# Reshaping a minibinder against a Phaeobacter monooxygenase

Our starting design is an 82-residue helical minibinder that lays its third helix across the helices and strands of its target, an antibiotic biosynthesis monooxygenase from Phaeobacter italicus.

Target sequence: MWCKTNSEPQRESTVQEAIIVTIKPIRETREALISMLKGMIRKTQDFPGCLTARFLDSQDRKELVIFQVWDSSEALEAYLTWRAERGDFMQINDYIEEEQVFRTYSVLV

Starting binder: NRRFSSSEALRILRLILERLAALLASDDLDDAIRELEFYRRIVNELIESEDPEVRRKARQIKYQIIIILLIVERRRRRRRRQ

Computed backbone of the complex, before any changes:
């Protein structure tokens, strides 16, 4: 059987992907927002295909960053779809100064 | 800004919200993106409403629009690479 070798350029589903979410917290309620996001991110760490989910604070404490790596484009899309349909992230809207910024990336190494 | 009364604004927001699931499931990705961007412009106006309930609801719906746009735009990029 001659079924080995590089036969397919279908690499999209096997490339790991990252998403970075940048959040500008309202100063007076920053700690409440952090507490809420910690809970949500811990649940994300258990979502199928999540390889890591980290929650970061900038050195000047003016920006929060959610950094996640997913094992495939399909896994990240499934997570985003699930998040959009739940609507539970709507609670943080009263705690942020402006809309969140989302950027996605292919992982090269 | 008084472009919409509070009741008109809330009705518009409900209609947008009800449409979002269909846009997320749409196979016509270019049309879905255009419709989502149109709703984003409307919602951006309603975020400036004098009515706190309208502002709160508009911000909630804007978040969903942003996430769904991210998903649909990613699907369009994959389709164009193939």
């Amino acid at each position: 059987m001659w079924c080995k070798t590089n036969s397919e350029p279908q690499r999209e589903s096997t490339v790991q992907e990252a998403i970075i979410v940048t959040i500008k917290p309202i100063r007076e309620t920053r700690e409440a927002l952090i507490s809420m996001l910690k809970g949500m991110i811990r649940k994300t760490q258990d979502f199928p295909g999540c390889l890591t989910a980290r929650f970061l604070d900038s050195q000047d404490r003016k920006e929060l960053v959610i950094f996640q790596v997913w094992d495939s484009s399909e896994a990240l899309e499934a997570y985003l779809t699930w998040r959009a349909e739940r609507g539970d992230f709507m609670q943080i809207n009263d705690y942020i100064e402006e809309e969140q910024v989302f950027r996605t990336y292919s992982v090269l190494v | 800004n008084r472009r919409f009364s509070s009741s008109e604004a809330l009705r518009i927001l409900r209609l947008i919200l009800e449409r979002l699931a269909a846009l997320l499931a749409s196979d016509d990705l270019d049309d879905a993106i255009r419709e989502l961007e149109f709703y984003r412009r409307i919602v951006n106006e309603l975020i400036e409403s004098e009515d706190p309930e309208v502002r709160r609801k508009a911000r909630q719906i804007k978040y969903q629009i942003i996430i769904i746009l991210l998903i649909v735009e990613r699907r369009r990029r994959r389709r164009r690479r193939q």

The middle of that helix rests on the target's Leu80, Ala84, Phe89, Met90 and Phe102, while charged side chains on either side pair with the target's Glu17, Glu77, Asp94 and Glu99. Every structure and outcome here is a computer prediction, with no binding measured.

Each round mutates the binder and compares the variant with the current lead, initially the starting design.

## 1. Q60E

Gln60, on the third helix, rests against target Met90. How does glutamate here affect predicted binding?

Result: Probably impaired.

Glu60 still touches Met90, but binder Gln64 loses its hydrogen bond to the backbone of target Ala84. Extra negative charge may be unwelcome on this acidic surface. The lead stays.

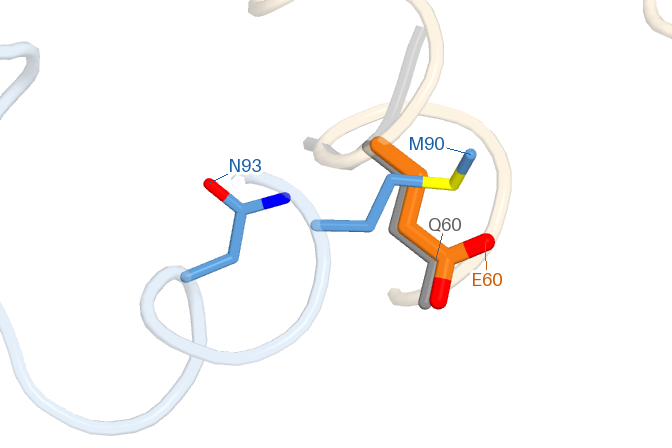
Q60E near target Met90 and Asn93, with the old side chain gray, the new one orange and target residues blue. In every panel, a dashed line is a polar contact in that particular model; the description keeps to bonds found in a majority of the models.

## 2. L17Y and R74I

Leu17, on the first helix, has no lasting target contact. Arg74, on the third, forms a salt bridge with target Glu17, hydrogen-bonds to Ser73 and Thr104, and touches Leu76. Is the variant predicted to bind more or less avidly than the current lead?

Result: More avidly.

Tyr17 makes no lasting contact either. Ile74 sits against target Ser73 and Leu76, while binder Arg78 gains a salt bridge to target Glu74. A compact hydrophobe may suit the spot beside Leu76, though neither mutation is tested alone. Both carry forward.

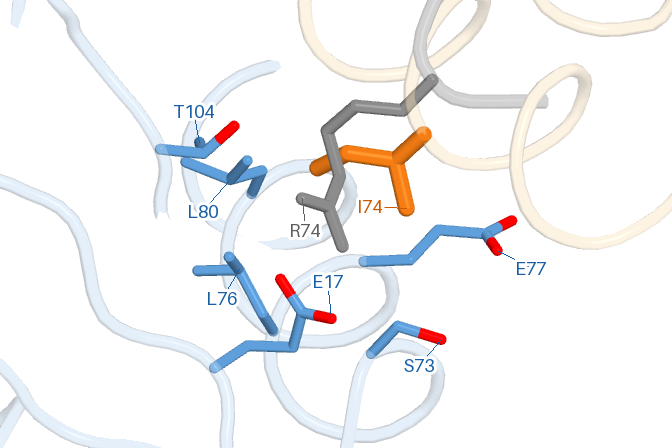
R74I among target Glu17, Ser73, Leu76 and Thr104.

## 3. R81S

Arg81, at the end of the third helix, only grazes target Glu17 and Ser73. Does serine increase predicted binding, decrease it or leave it unchanged?

Result: Essentially unchanged.

Ser81 has no stable contact, suggesting that the arginine contributes little. The lead stays.

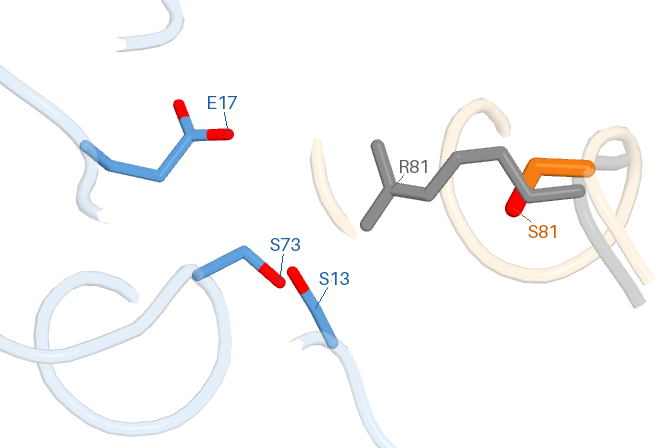
R81S near target Ser13, Glu17 and Ser73.

## 4. Y63W

Tyr63, on the third helix, leans on target Phe89. What is the modelled binding outcome with tryptophan?

Result: Improved binding.

Trp63 touches target Phe89, Asn93, Ile96, Gln100 and Phe102, hydrogen-bonding to Asn93 and Gln100. The larger ring likely fills this partly aromatic patch more fully. Binder Tyr17 now reaches target Met90, and binder Arg56 pairs with target Asp94. This becomes the current lead.

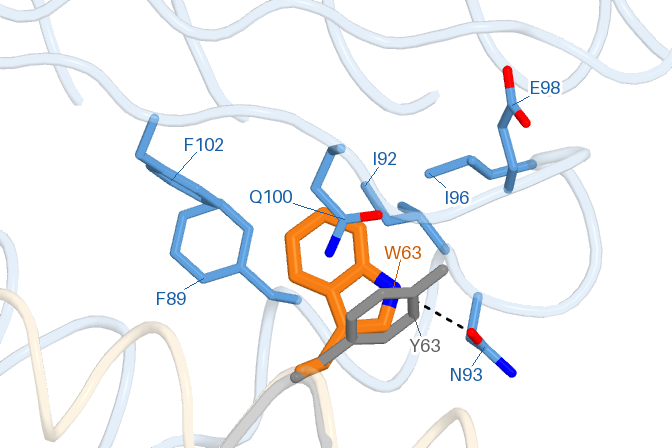
Y63W beside target Phe89, Asn93, Ile96, Gln100 and Phe102.

## 5. L10H

Leu10, on the first helix, makes no regular contact with the target. Should we expect the histidine variant to bind more or less avidly?

Result: Less avidly.

His10 also stays off the target, yet binder Tyr17 and Arg56 lose hold of target Met90 and Asp94. The effect looks indirect: a polar ring may disturb how the binder's helices fit together. The lead stays.

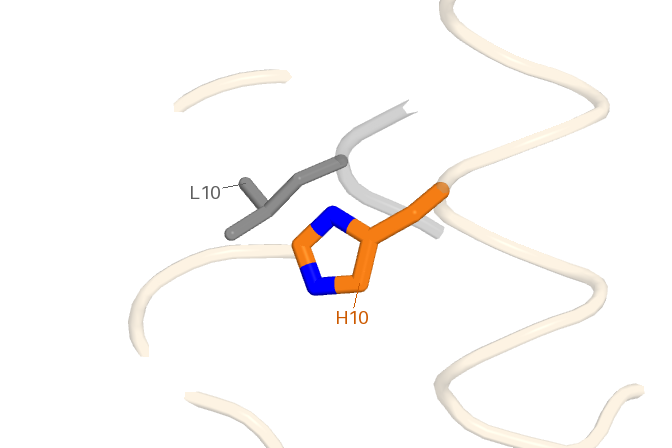
L10H, with no target residue close enough to draw.

## 6. R59F and R78P

Both sites lie on the third helix. Arg59 touches target Asn93 and hydrogen-bonds to the Ile96 backbone. Arg78 hydrogen-bonds to target Ser73 and forms salt bridges with Glu74 and Glu77. How should we classify the predicted effect on binding?

Result: Greatly decreased.

Phe59 keeps only the Asn93 contact, and Pro78 loses touch with the target. Proline removes the charge and may also distort the helix, although the blame could be shared. Neither is kept.

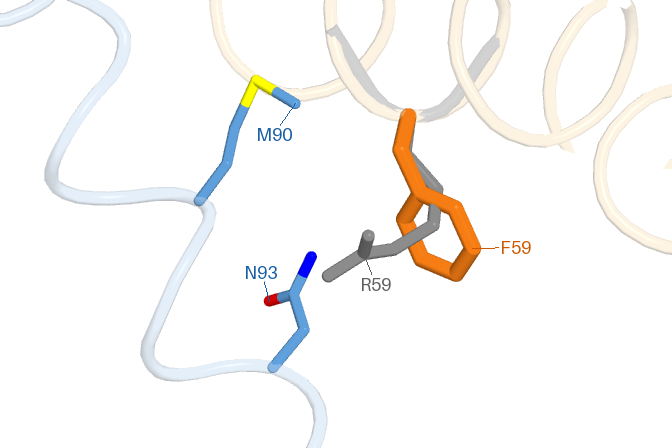
R59F near target Met90 and Asn93, with the old binder overlaid on the new pose.

## 7. R56Y and R75M

These third-helix arginines form salt bridges, Arg56 with target Asp94 and Arg75 with target Glu77. What happens to computed binding?

Result: Impaired binding.

Tyr56 and Met75 touch the same partners, but both salt bridges are gone. Contact alone seems a poor substitute for opposite charge, at one site or both. The lead stays.

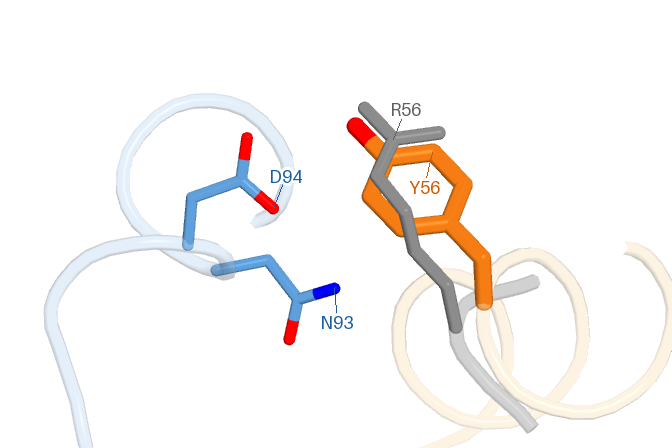
R56Y beside target Asn93 and Asp94.

## 8. Q64T, I67V, L70M and R77N

Along the third helix, Gln64 touches target Met90 and hydrogen-bonds to the Ala84 backbone. Ile67 meets target Phe89 and Phe102, Leu70 meets Leu80, Phe102 and Thr104, and binder Arg77 skims Thr104. Is this variant modelled to bind more or less avidly?

Result: Far less avidly.

Thr64 loses its contacts, Val67 trades target Phe102 for Ala84, and Met70 trades Thr104 for Ile19. Asn77 remains marginal. Shortening side chains at the center plausibly loosens the fit, but no single cause is isolated. None is kept.

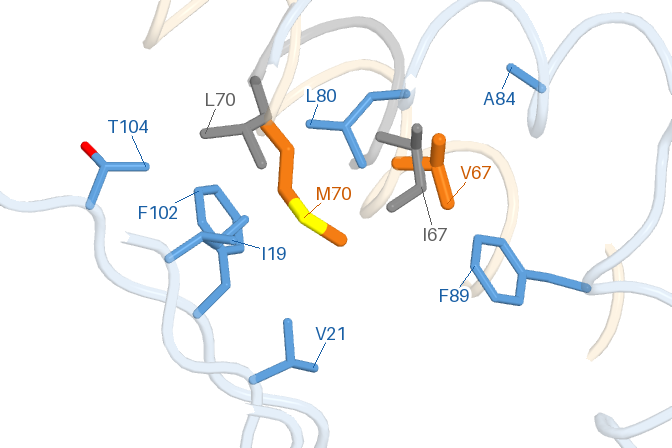
L70M and I67V facing target Ile19, Leu80, Ala84, Phe89 and Phe102.

## 9. Q60L, K62L, I66L and I67M

On the same helix, Gln60 touches target Met90 and Asn93, and Lys62 pairs with Glu99. Ile66 brushes target Glu99 and Phe102, while Ile67 rests on Phe89 and Phe102. Does predicted binding increase, decrease or hold?

Result: Decreased.

Leu60 keeps its neighbors and Met67 adds target Leu80, but Leu62 and Leu66 make no lasting contact. Losing the Glu99 salt bridge may contribute, as may binder Gln64's lost hydrogen bond. The lead stays.

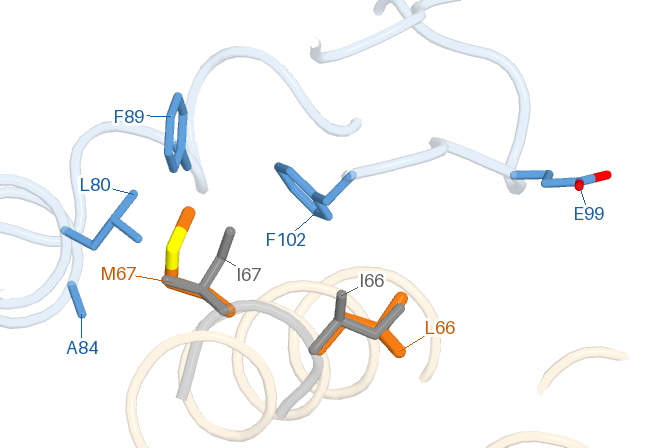
I67M and I66L near target Leu80, Phe89, Glu99 and Phe102.

## 10. R40Y, R56A, R59K and R78K

Arg40, on the second helix, has no settled target contact. Arg56 pairs with target Asp94, Arg59 meets Asn93 and the Ile96 backbone, and Arg78 engages Ser73, Glu74 and Glu77. What is the expected binding outcome?

Result: Severely impaired binding.

Tyr40 gains a hydrogen bond to target Glu99, but Ala56 loses contact, Lys59 hardly reaches the target and Lys78 holds only Glu74. Lysine keeps the charge yet lacks arginine's broad hydrogen-bonding tip, which may explain part of the loss. None is kept.

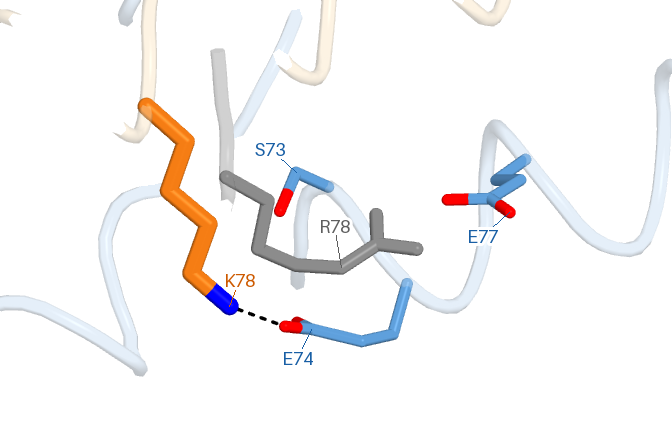
R78K beside target Ser73, Glu74 and Glu77.

## 11. R78Y

Here only Arg78 changes, the partner of target Ser73, Glu74 and Glu77. Is the tyrosine variant predicted to bind more or less avidly?

Result: Less avidly.

Tyr78 lies against both glutamates and hydrogen-bonds to Glu77, but the salt bridges and the Ser73 bond vanish. This single mutation suggests that the acidic pair favors a positive partner. Arg78 stays.

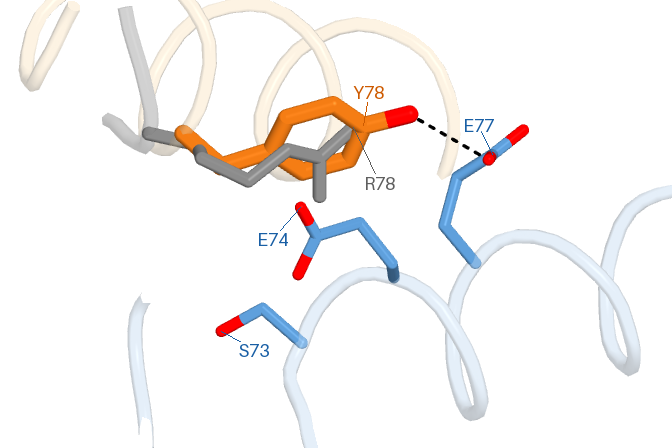
R78Y facing target Ser73, Glu74 and Glu77.

## 12. R40V, R59E, R75Y and R78P

Arg40 is free of lasting target contacts. Arg59 meets target Asn93 and Ile96, Arg75 pairs with Glu77, and Arg78 holds Ser73, Glu74 and Glu77. How do we classify the effect on modelled binding?

Result: Sharply decreased.

The variant has no reliable predicted placement, so its contacts cannot be read. Stripping positive charge, adding an acid and putting proline in a helix could all contribute. The lead stays.

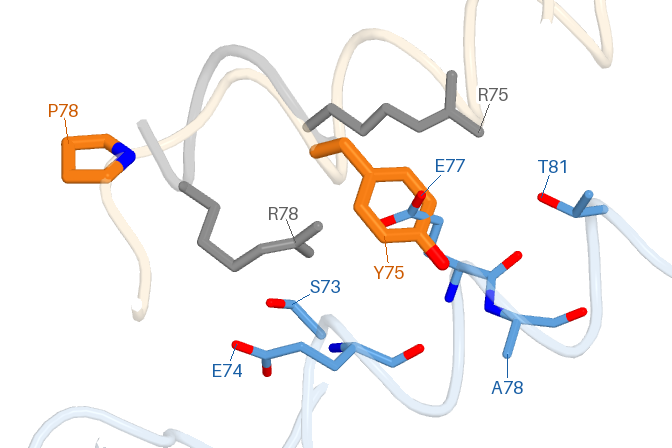
R75Y and R78P near target Ser73, Glu74, Glu77 and Thr81, with the variant superimposed on the earlier design's pose.

## 13. I66L

Ile66 lightly brushes target Glu99 and Phe102. What does leucine alone do to predicted binding?

Result: Little or no change.

Leu66 just grazes Glu99, so this marginal position appears to accept either isomer. Binder Trp63 loses its hydrogen bond to target Asn93 with no evident net cost. The lead stays.

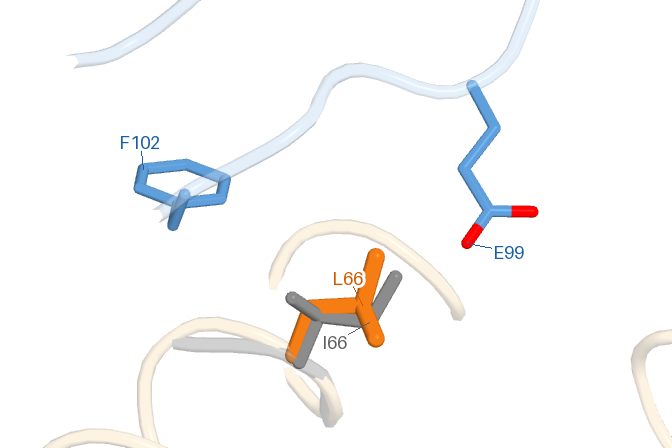
I66L near target Glu99 and Phe102.

## 14. A21M, W63A, I71V and R81Q

Ala21, on the first helix, has no lasting target contact. On the third, Trp63 spans target Phe89, Asn93, Ile96, Gln100 and Phe102, Ile71 touches Leu80 and Thr81, and binder Arg81 skims Ser73. Is the variant expected to bind more or less avidly?

Result: More avidly.

Met21 reaches target Glu85, Ala63 scarcely meets Phe89 and Met90, Val71 keeps Leu80, and Gln81 has no stable contact. Binder Ile67 gains target Leu80 and Ala84.

Tryptophan helps in round 4, yet proves dispensable in this combination. Smaller side chains may let the helix settle differently, but the contacts do not fully explain the gain or single out a mutation. All four carry forward.

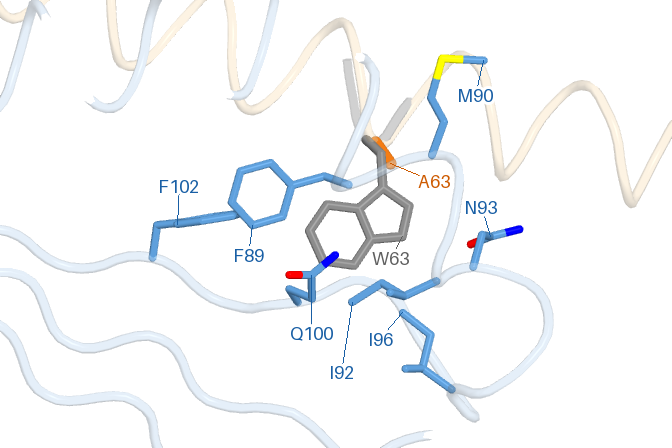
W63A beside target Phe89, Met90, Asn93 and Phe102.

## 15. Q60N, I68K, L70F and R78N

On the third helix, Gln60 touches target Asn93, Ile68 grazes Ala84, and Leu70 rests on Leu80 and Phe102. Arg78 engages target Ser73, Glu74 and Glu77. Is computed binding increased, decreased or unchanged?

Result: Decreased.

Asn60 hydrogen-bonds to target Asn93, Lys68 to the Ala84 backbone, and Asn78 to Ser73 and Glu77. Phe70 adds target Ile19 and Thr104. These gains may not offset Arg78's lost salt bridges and binder Gln64's lost hydrogen bond. The lead stays.

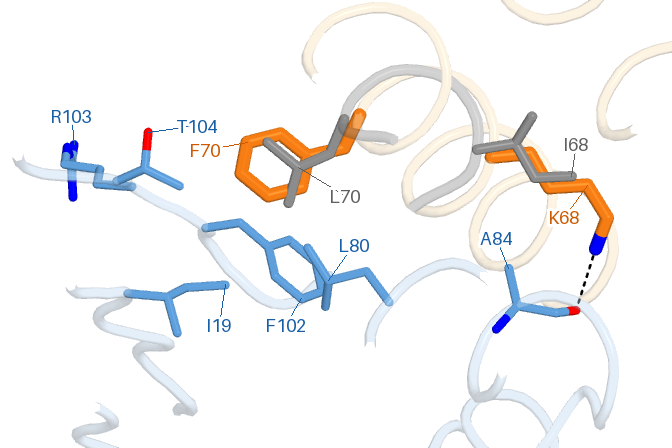
L70F and I68K near target Ile19, Leu80, Ala84, Phe102 and Thr104.

## 16. K62M, A63L, L70K and R78H

Lys62 pairs with target Glu99, Ala63 skims Phe89 and Met90, Leu70 meets Leu80 and Phe102, and Arg78 holds Ser73, Glu74 and Glu77. What is the predicted binding outcome?

Result: Strongly impaired binding.

Leu63 touches target Phe89 and Gln100, but Met62 and His78 form no salt bridges, and Lys70 trades Phe102 for Thr104. Lost ion pairs and a charge beside hydrophobic Leu80 are plausible causes. None is kept.

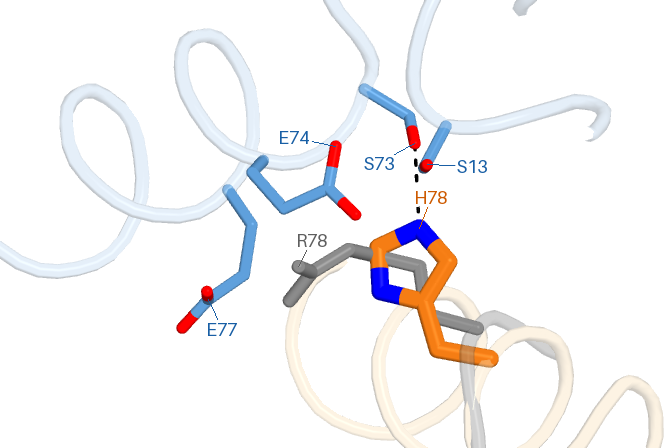
R78H near target Ser73, Glu74 and Glu77.

## What this target wants

The best design comes from round 14 and carries L17Y, A21M, Y63A, I71V, R74I and R81Q. It is predicted to bind far better than the start, with a confidently modelled interface.

Final binder: NRRFSSSEALRILRLIYERLMALLASDDLDDAIRELEFYRRIVNELIESEDPEVRRKARQIKAQIIIILLVVEIRRRRRRQQ

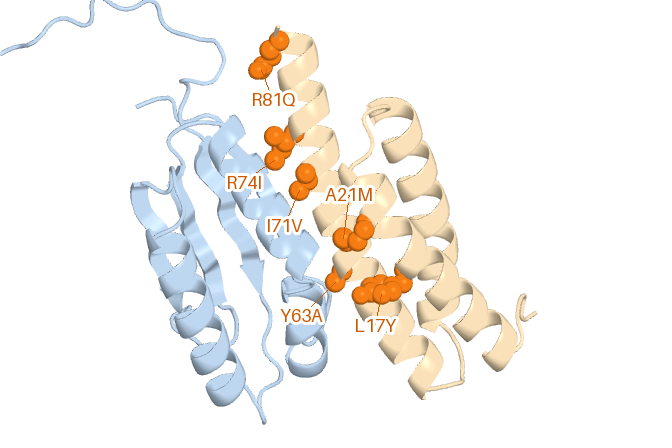
The final complex, with the target pale blue, the binder pale orange and side chains that differ from the start as orange spheres.

The predictions favor an aliphatic center on the binder's third helix: Ile67, Leu70, Val71 and Ile74 covering target Leu76, Leu80, Ala84, Phe89 and Phe102. Binder Gln64 adds a hydrogen bond to the target's Ala84 backbone. From the first helix, Tyr17, Met21 and Leu24 reach target Met90, Glu85 and Thr81.

Around that center, they favor positive side chains facing the target's acids: Arg56 at Asp94, Lys62 at Glu99, Arg75 at Glu77, and Arg78 at Glu74 and Glu77. The case for Arg78 is clearest, since every variant replacing it fares worse, including a single mutation.

Binder positions 66 and 81 look tolerant, and position 63 can be large or small depending on its company. The predictions argue against removing those outer salt bridges, putting histidine at position 10 and probably placing an acid at 60. On evidence from combined mutations only, they also discourage proline in the third helix and charge in its hydrophobic center.